# Nanobody design against a VapC family toxin

The target is a bacterial VapC family toxin from a type II toxin-antitoxin system. Its binding site combines helical surfaces with a loop, mixing hydrophobic and charged side chains.

Target sequence: MYLLDTNIISELRKRDRANPGVTRFFRQIAEEEVITYLSVITIGELRRGVDIIQYRGDVTQAKSLETWLQIIIDRYAENILDFGREEAQIWGRLRVPHPKNALDKQIAATALIYDLTLVTRNIKDFTATGVSLLNPFE

Starting nanobody: QVQLVESGGGLVQPGGSLRLSCAASRSNISDLDVGWYRQAPGKERESVASHTLTGDIEYADSVKGRFTISRDNAKNTVYLQMNSLKPEDTAVYYCTTFDIMKYTRSWGQGTQVTVSS

The two are predicted to dock like this:
Amino acid sequence: MYLLDTNIISELRKRDRANPGVTRFFRQIAEEEVITYLSVITIGELRRGVDIIQYRGDVTQAKSLETWLQIIIDRYAENILDFGREEAQIWGRLRVPHPKNALDKQIAATALIYDLTLVTRNIKDFTATGVSLLNPFE
Amino acid sequence: QVQLVESGGGLVQPGGSLRLSCAASRSNISDLDVGWYRQAPGKERESVASHTLTGDIEYADSVKGRFTISRDNAKNTVYLQMNSLKPEDTAVYYCTTFDIMKYTRSWGQGTQVTVSS
């Protein structure tokens, strides 16, 4: 079972024009009926992305991204994983001795709690966390 | 599996108009991206128009300002209004859908459009 990082969801927005490795990944998980999850932190990052574009005044793009975010929330509704007290304990441990990448480490804590493979382009940001990783871009 | 059936193709003179329809069944198009592709003899199938779930509409440069894609979710139908038709628009036109969650693209059988004097 997989936990999808923000960059995978952003690539999914391209549909079948996405990176060929990402396209193969999504075809495979659809054919095999593999369960996929999102972190609530990823929902927050997607909301931040929409609101930055709105703040810059690109109303058309902000509307498109808003609609995309609602599609993701609706389609993953049952599989959006909350960040609770158990994840918070792991998250605290992951930031010692190195506090960098705090948001990425929240997503890693969720993956560790649920024993999920984290799917991401940014393997290097997660290697010290002990989370199982997959980079479909490669 | 969504099933797609195109209609409204035919023979038309240059400068004329046609409206293509695509009736969908076995799935609701409200859950799908929709679009039109075309394939001229000896050429690769090419995108003509797309209408995503996010409300984005895109056209090929060769048809901008002449073609309009629309959908009617209540009728489960996709449309392509084609105005100011040119001989270069002669092709088989295919309705297509994409299900983002199942990562599945479906195609209709195609309808012939011929623009000739």
């Amino acid at each position: 079972m997989y936990l999808l990082d923000t960059n995978i969801i952003s690539e999914l927005r391209k549909r079948d024009r996405a990176n060929p490795g990402v396209t193969r990944f999504f075809r495979q998980i659809a054919e095999e009926e593999v369960i996929t999850y999102l972190s609530v932190i990823t929902i927050g990052e997607l909301r931040r992305g929409v609101d930055i574009i709105q703040y810059r005044g690109d109303v058309t793009q902000a509307k498109s991204l808003e609609t995309w975010l609602q599609i993701i929330i609706d389609r993953y509704a049952e599989n959006i994983l909350d960040f609770g007290r158990e994840e918070a304990q792991i998250w605290g441990r992951l930031r010692v001795p190195h506090p960098k990448n705090a948001l990425d480490k929240q997503i890693a804590a969720t993956a560790l709690i649920y024993d999920l493979t984290l799917v991401t382009r940014n393997i290097k940001d997660f290697t010290a966390t002990g989370v199982s990783l997959l980079n479909p871009f490669e | 599996q969504v099933q797609l059936v195109e209609s409204g193709g035919g023979l038309v003179q240059p400068g004329g108009s046609l409206r293509l329809s695509c009736a969908a069944s076995r799935s609701n198009i409200s859950d799908l991206d929709v679009g039109w592709y075309r394939q001229a003899p000896g050429k690769e199938r090419e995108s003509v128009a797309s209408h995503t779930l996010t409300g984005d509409i895109e056209y090929a440069d060769s048809v901008k300002g002449r073609f309009t894609i629309s959908r009617d979710n209540a009728k489960n139908t996709v449309y392509l209004q084609m105005n100011s038709l040119k001989p270069e628009d002669t092709a088989v036109y295919y309705c297509t859908t994409f299900d983002i969650m199942k990562y599945t693209r479906s195609w209709g059988q195609g309808t012939q459009v011929t623009v000739s004097s």

All structures and binding effects described here are predicted by computation, and none is measured. Numbering is sequential along each chain, not an antibody scheme. Every substitution is in the nanobody, and each candidate is built on the running best and compared with it.

## The CDR3 and CDR2 contacts

What does p.Tyr103Met do? In CDR3, Tyr103 lies against target Leu12, Arg15, Thr23, Phe26 and Arg27, with hydrogen bonds to Thr23 and the Arg15 backbone. The candidate scores below the starting design and has no reliable pose. Flexible methionine may define this contact less well than the ring.

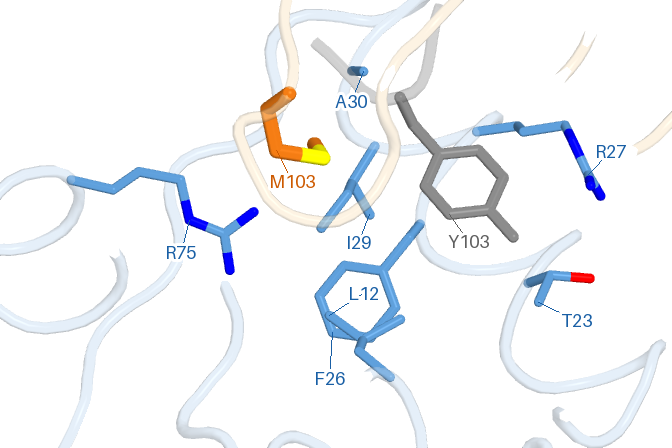
Position 103 in p.Tyr103Met near target Leu12, Thr23, Phe26 and Arg27, with the old side chain gray, the new one orange and target residues blue. Only one of the repeated predictions is pictured each time, with dashes for its possible hydrogen bonds; some don't hold up in repeat predictions, and the text doesn't count them.

How does p.Leu53Arg fare? Leu53 in CDR2 rests on target Ile71. The substitution is predicted to be very harmful, leaving the placement uncertain. A positive charge probably suits this hydrophobic spot poorly, especially with target arginines nearby.

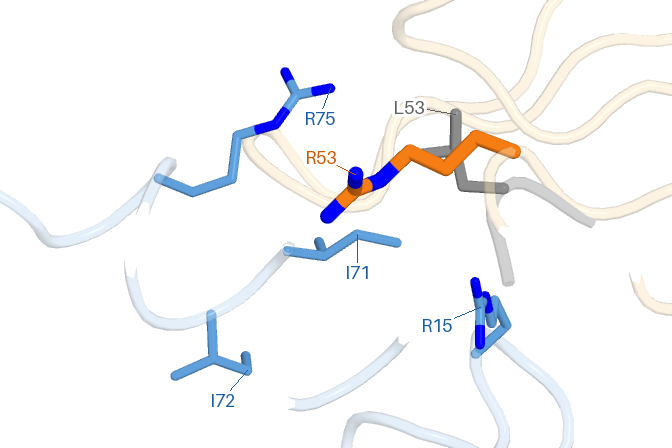
p.Leu53Arg overlaid on the earlier pose, near target Arg15, Ile71, Ile72 and Arg75.

What follows from p.Thr52Tyr? Thr52 in CDR2 only grazes target Arg15. The modelled interface improves, making this the running best. Tyr52 hydrogen-bonds to target Arg17, so its longer reach may explain the gain.

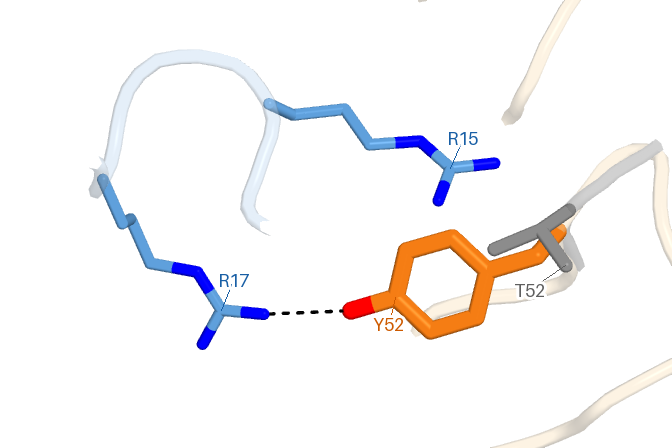
p.Thr52Tyr beside target Arg15 and Arg17.

## Position 103 and the target loop

What happens with p.Tyr103Leu? Tyr103 now touches target Asp16 alongside its earlier neighbours, and hydrogen-bonds only to the Arg15 backbone. The candidate scores above the running best and replaces it. Leu103 contacts target Leu12, Arg15, Ala18, Val22, Thr23 and Phe26, while its backbone hydrogen-bonds to Arg27. Its compact, branched shape seems to fit this largely hydrophobic pocket.

Other contacts shift too. Binder Asp31 forms a salt bridge with target Arg75, Asp33 packs against Arg15, and Lys102 meets Ala30. Binder Tyr52 and Glu58 release target Arg17, and Ile100 leaves Trp68.

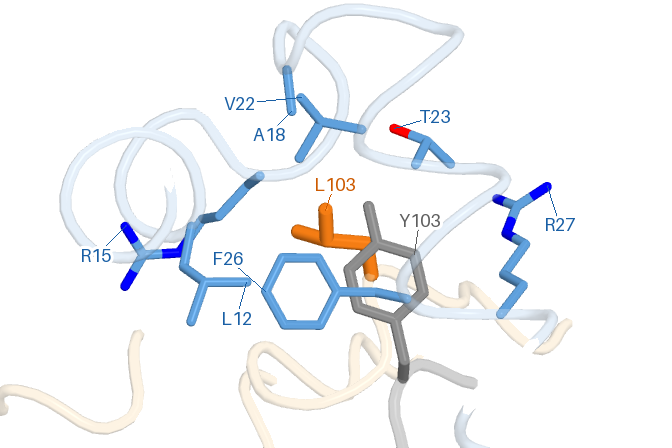
p.Tyr103Leu among target Leu12, Arg15, Ala18, Val22, Thr23 and Phe26.

What about p.Leu53Ile/p.Leu103Arg? One leucine covers target Ile71 and the other fills the pocket. The modelled interface deteriorates sharply, with no dependable pose. Burying arginine's charge is a plausible cause, though the altered branching at position 53 may contribute.

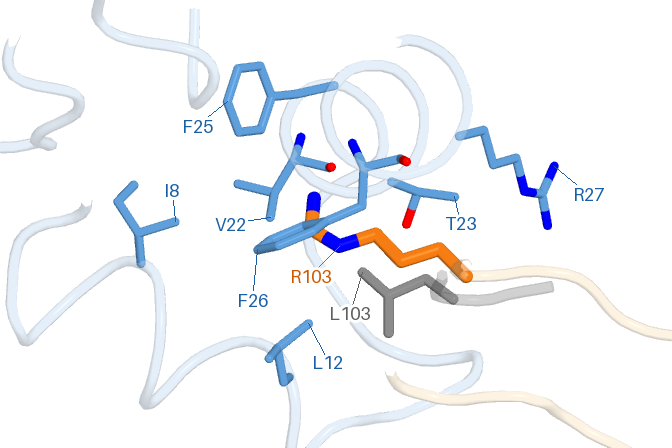
p.Leu103Arg overlaid on the earlier pose, near target Leu12, Val22, Thr23 and Phe26.

How does the pocket respond to p.Leu103Trp? Leu103 reaches target Ala18 and Val22 there. This candidate scores far below the running best. Trp103 touches target Leu12, Arg15, Thr23, Phe26 and Arg27 and hydrogen-bonds to the Thr23 backbone, but misses Ala18 and Val22. Binder Lys102 also loses target Ala30. The double ring is probably too bulky to settle as leucine does.

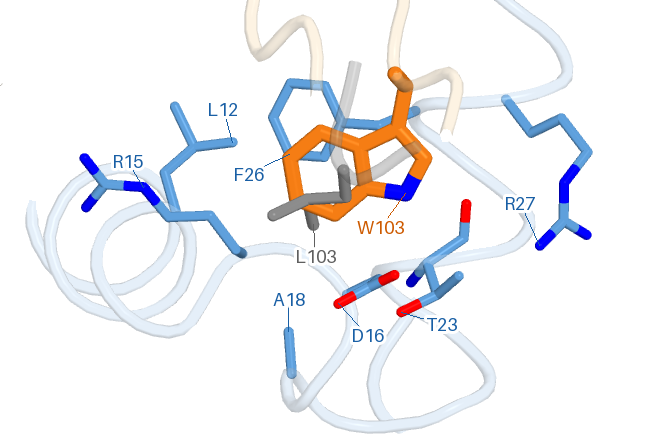
p.Leu103Trp among target Leu12, Arg15, Thr23, Phe26 and Arg27.

What comes of p.Asp33Thr/p.Tyr52Phe? Both original residues lie against target Arg15, and Asp33 in CDR1 forms a salt bridge with it. The pair is predicted to be strongly harmful, and no convincing pose emerges. Losing the negative charge is a likely reason, but its effect cannot be separated from losing the tyrosine hydroxyl.

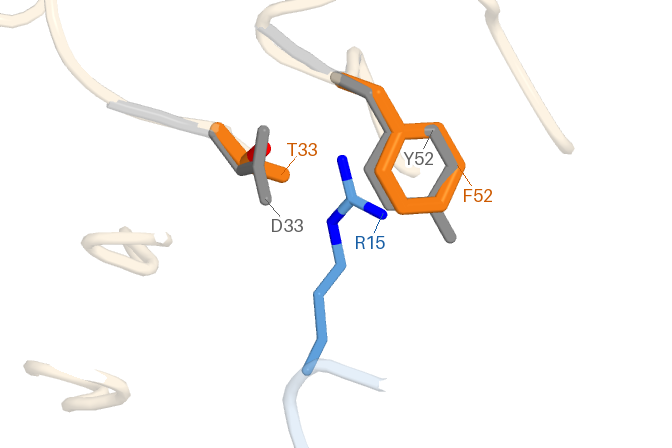
p.Asp33Thr/p.Tyr52Phe overlaid on the earlier pose, beside target Arg15.

Where does p.Tyr52Leu/p.Leu103Tyr lead? Tyr52 leans on target Arg15, while Leu103 occupies the pocket. The modelled interface deteriorates. Leu52 scarcely reaches Arg15, and Tyr103 regains its hydrogen bond to that residue's backbone but misses Ala18 and Val22. Binder Ile100 recovers target Trp68, while the contacts gained earlier by Asp31, Asp33 and Lys102 disappear. Both substitutions remove residues that previously helped, so both may contribute.

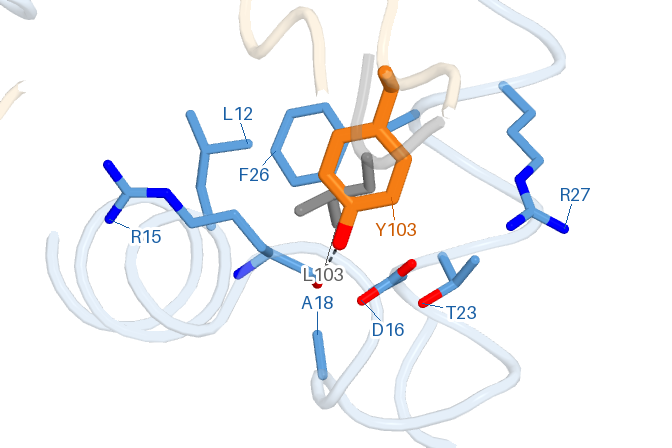
p.Leu103Tyr among target Leu12, Arg15, Thr23, Phe26 and Arg27.

## CDR1, CDR3 and the target helices

What is the effect of p.Ser30Gly/p.Met101Phe? Ser30 in CDR1 has no lasting target contact, while Met101 in CDR3 touches target Ile72, Arg75 and Tyr76. The pair is predicted to be helpful, and both substitutions join the running best. Gly30 makes no steady contact either, but Phe101 adds target Leu12 and Ile71. Binder Asp31 loses its salt bridge to target Arg75, and Ile100 leaves Leu12. The ring's broader hydrophobic coverage may drive the gain, although neither substitution is tested alone.

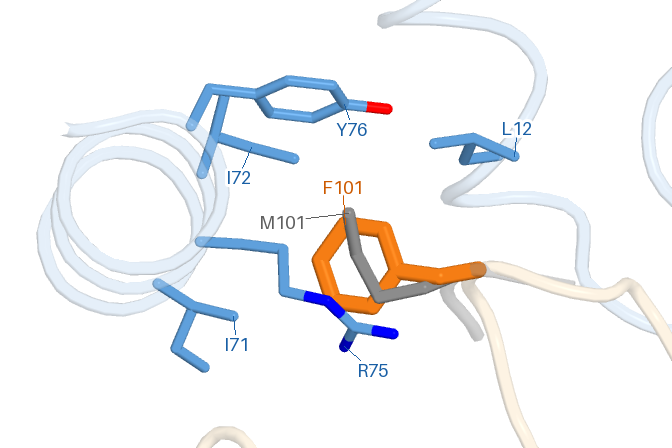
p.Met101Phe among target Leu12, Ile71, Ile72, Arg75 and Tyr76.

What does p.Asp31Leu change? Asp31 in CDR1 now has no steady partner. The substitution is predicted to be harmless, scoring about level with the running best, and is not carried forward. Leu31 also finds no partner, which probably explains the indifference.

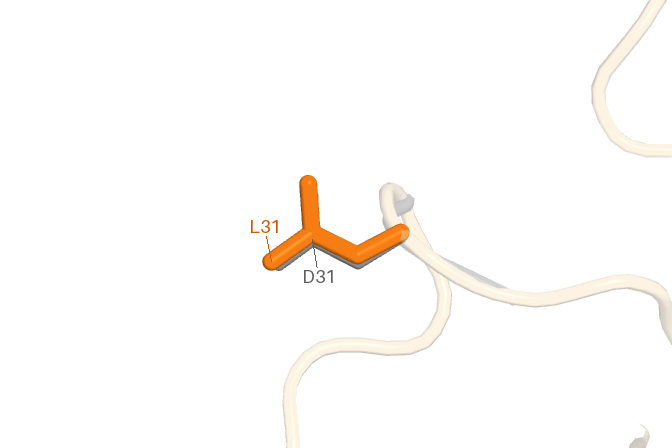
p.Asp31Leu, with no target residue close enough to draw.

How does p.Thr54Met/p.Leu103Ile compare? Thr54 in CDR2 rests on target Thr67 and Trp68, and Leu103 sits in its pocket. The candidate scores far below the running best. Met54 additionally reaches target Ser64 and Ile71, and binder Ile100 regains Leu12. However, Ile103 misses target Arg15 and Ala18, and binder Asp56 loses its hydrogen bond to Ser64. Crowding by methionine or a poorer fit of isoleucine could be responsible.

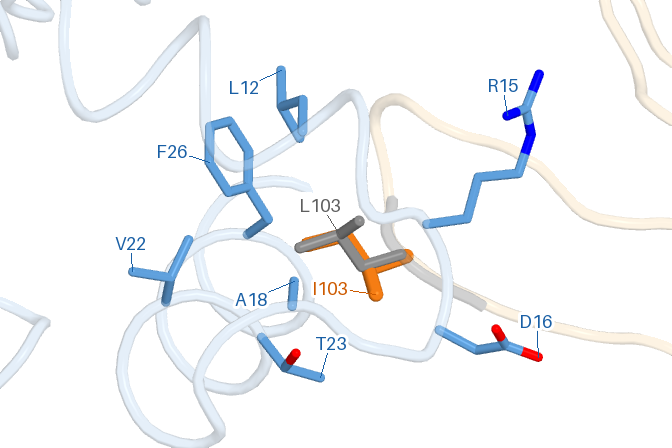
p.Leu103Ile near target Leu12, Arg15, Ala18, Val22, Thr23 and Phe26.

What results from p.Phe101Arg? Phe101 spans target Leu12, Ile71, Ile72, Arg75 and Tyr76. The modelled interface deteriorates greatly. Arg101 touches only Arg75, apparently trading hydrophobic packing for an encounter between like charges.

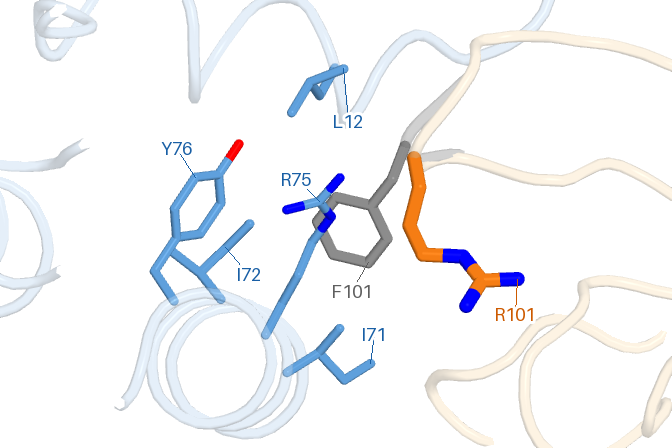
p.Phe101Arg near target Leu12, Ile71, Ile72, Arg75 and Tyr76.

And p.Arg105Ala? Arg105 in CDR3 forms a salt bridge with target Asp16. The substitution is predicted to be very harmful, and the pose becomes unreliable. Alanine has neither the reach nor the charge for that bridge, which likely helps anchor the nanobody.

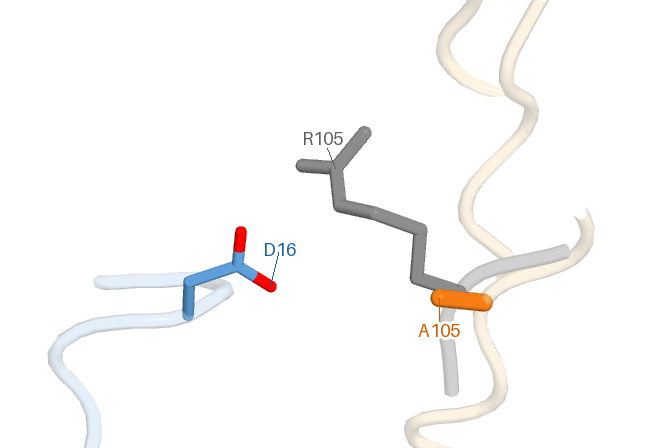
p.Arg105Ala overlaid on the earlier pose, beside target Asp16.

## CDR2 along the target surface

What does p.Leu53Ser/p.Asp56Asn bring? Leu53 contacts target Ile71, and Asp56 hydrogen-bonds to target Ser64. The result scores far below the running best. The nanobody takes a different pose, with Ser53 just brushing target Asp16 and Arg27, and Asn56 lacking a stable partner. Losing the hydrophobic contact, the charge or both may unsettle CDR2.

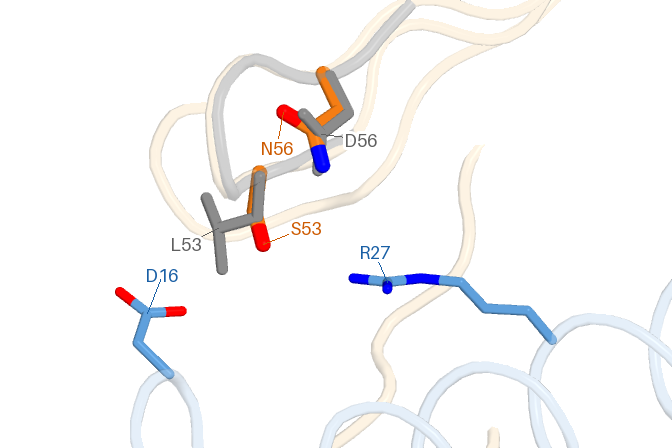
p.Leu53Ser/p.Asp56Asn with the old binder overlaid on the new pose, near target Asp16 and Arg27.

How does p.Tyr52Asp/p.Leu53Phe turn out? Tyr52 lies against target Arg15 and Leu53 against target Ile71. The modelled interface deteriorates markedly. Asp52 hardly touches Arg15 despite its opposite charge. Phe53 keeps Ile71, but binder Thr54 loses target Trp68 and Asp56 loses Ser64. Aspartate may be too short, or the new ring may displace the loop.

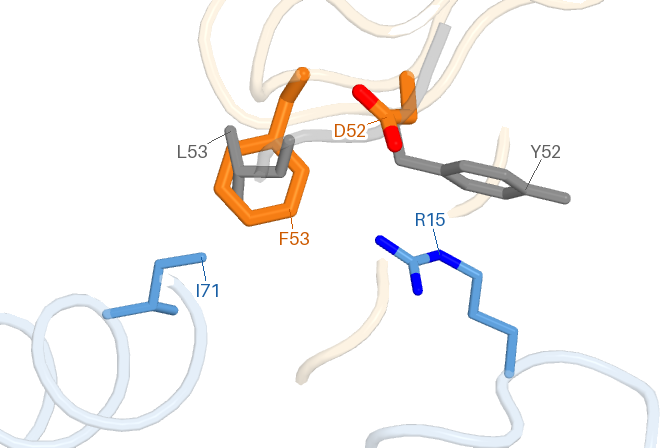
p.Tyr52Asp/p.Leu53Phe beside target Arg15 and Ile71.

## What the target wants

The best design carries p.Ser30Gly/p.Thr52Tyr/p.Met101Phe/p.Tyr103Leu. It scores far above the start and has a confidently predicted interface.

Final nanobody: QVQLVESGGGLVQPGGSLRLSCAASRSNIGDLDVGWYRQAPGKERESVASHYLTGDIEYADSVKGRFTISRDNAKNTVYLQMNSLKPEDTAVYYCTTFDIFKLTRSWGQGTQVTVSS

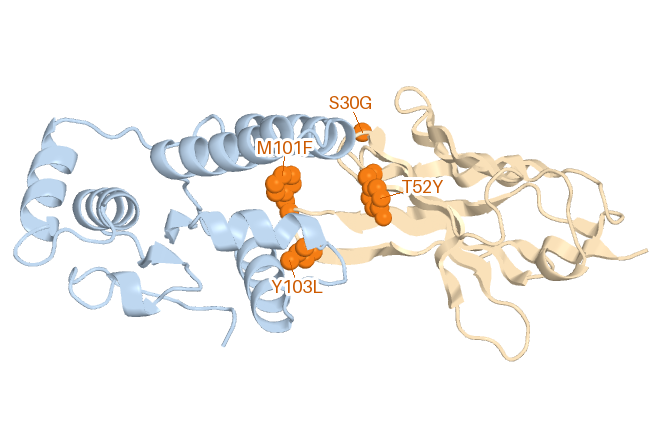
The final complex, with the target pale blue, the binder pale orange and side chains that differ from the start as orange spheres.

The predictions favor two hydrophobic anchors in CDR3: leucine at 103, in the pocket lined by target Leu12, Ala18, Val22 and Phe26, and phenylalanine at 101, against target Ile71, Ile72 and Tyr76. They also favor Arg105 opposite target Asp16, and Asp33 and Tyr52 around target Arg15. In CDR2, they support keeping Leu53 on target Ile71, Thr54 on Thr67 and Trp68, and Asp56 at Ser64. The evidence for Asp33, Thr54, Asp56 and Phe101 over methionine comes only from paired substitutions, while position 31 appears tolerant.

The models argue against arginine on the hydrophobic patches, methionine or bulky rings at 103, and removal of the salt bridges to target Arg15 and Asp16.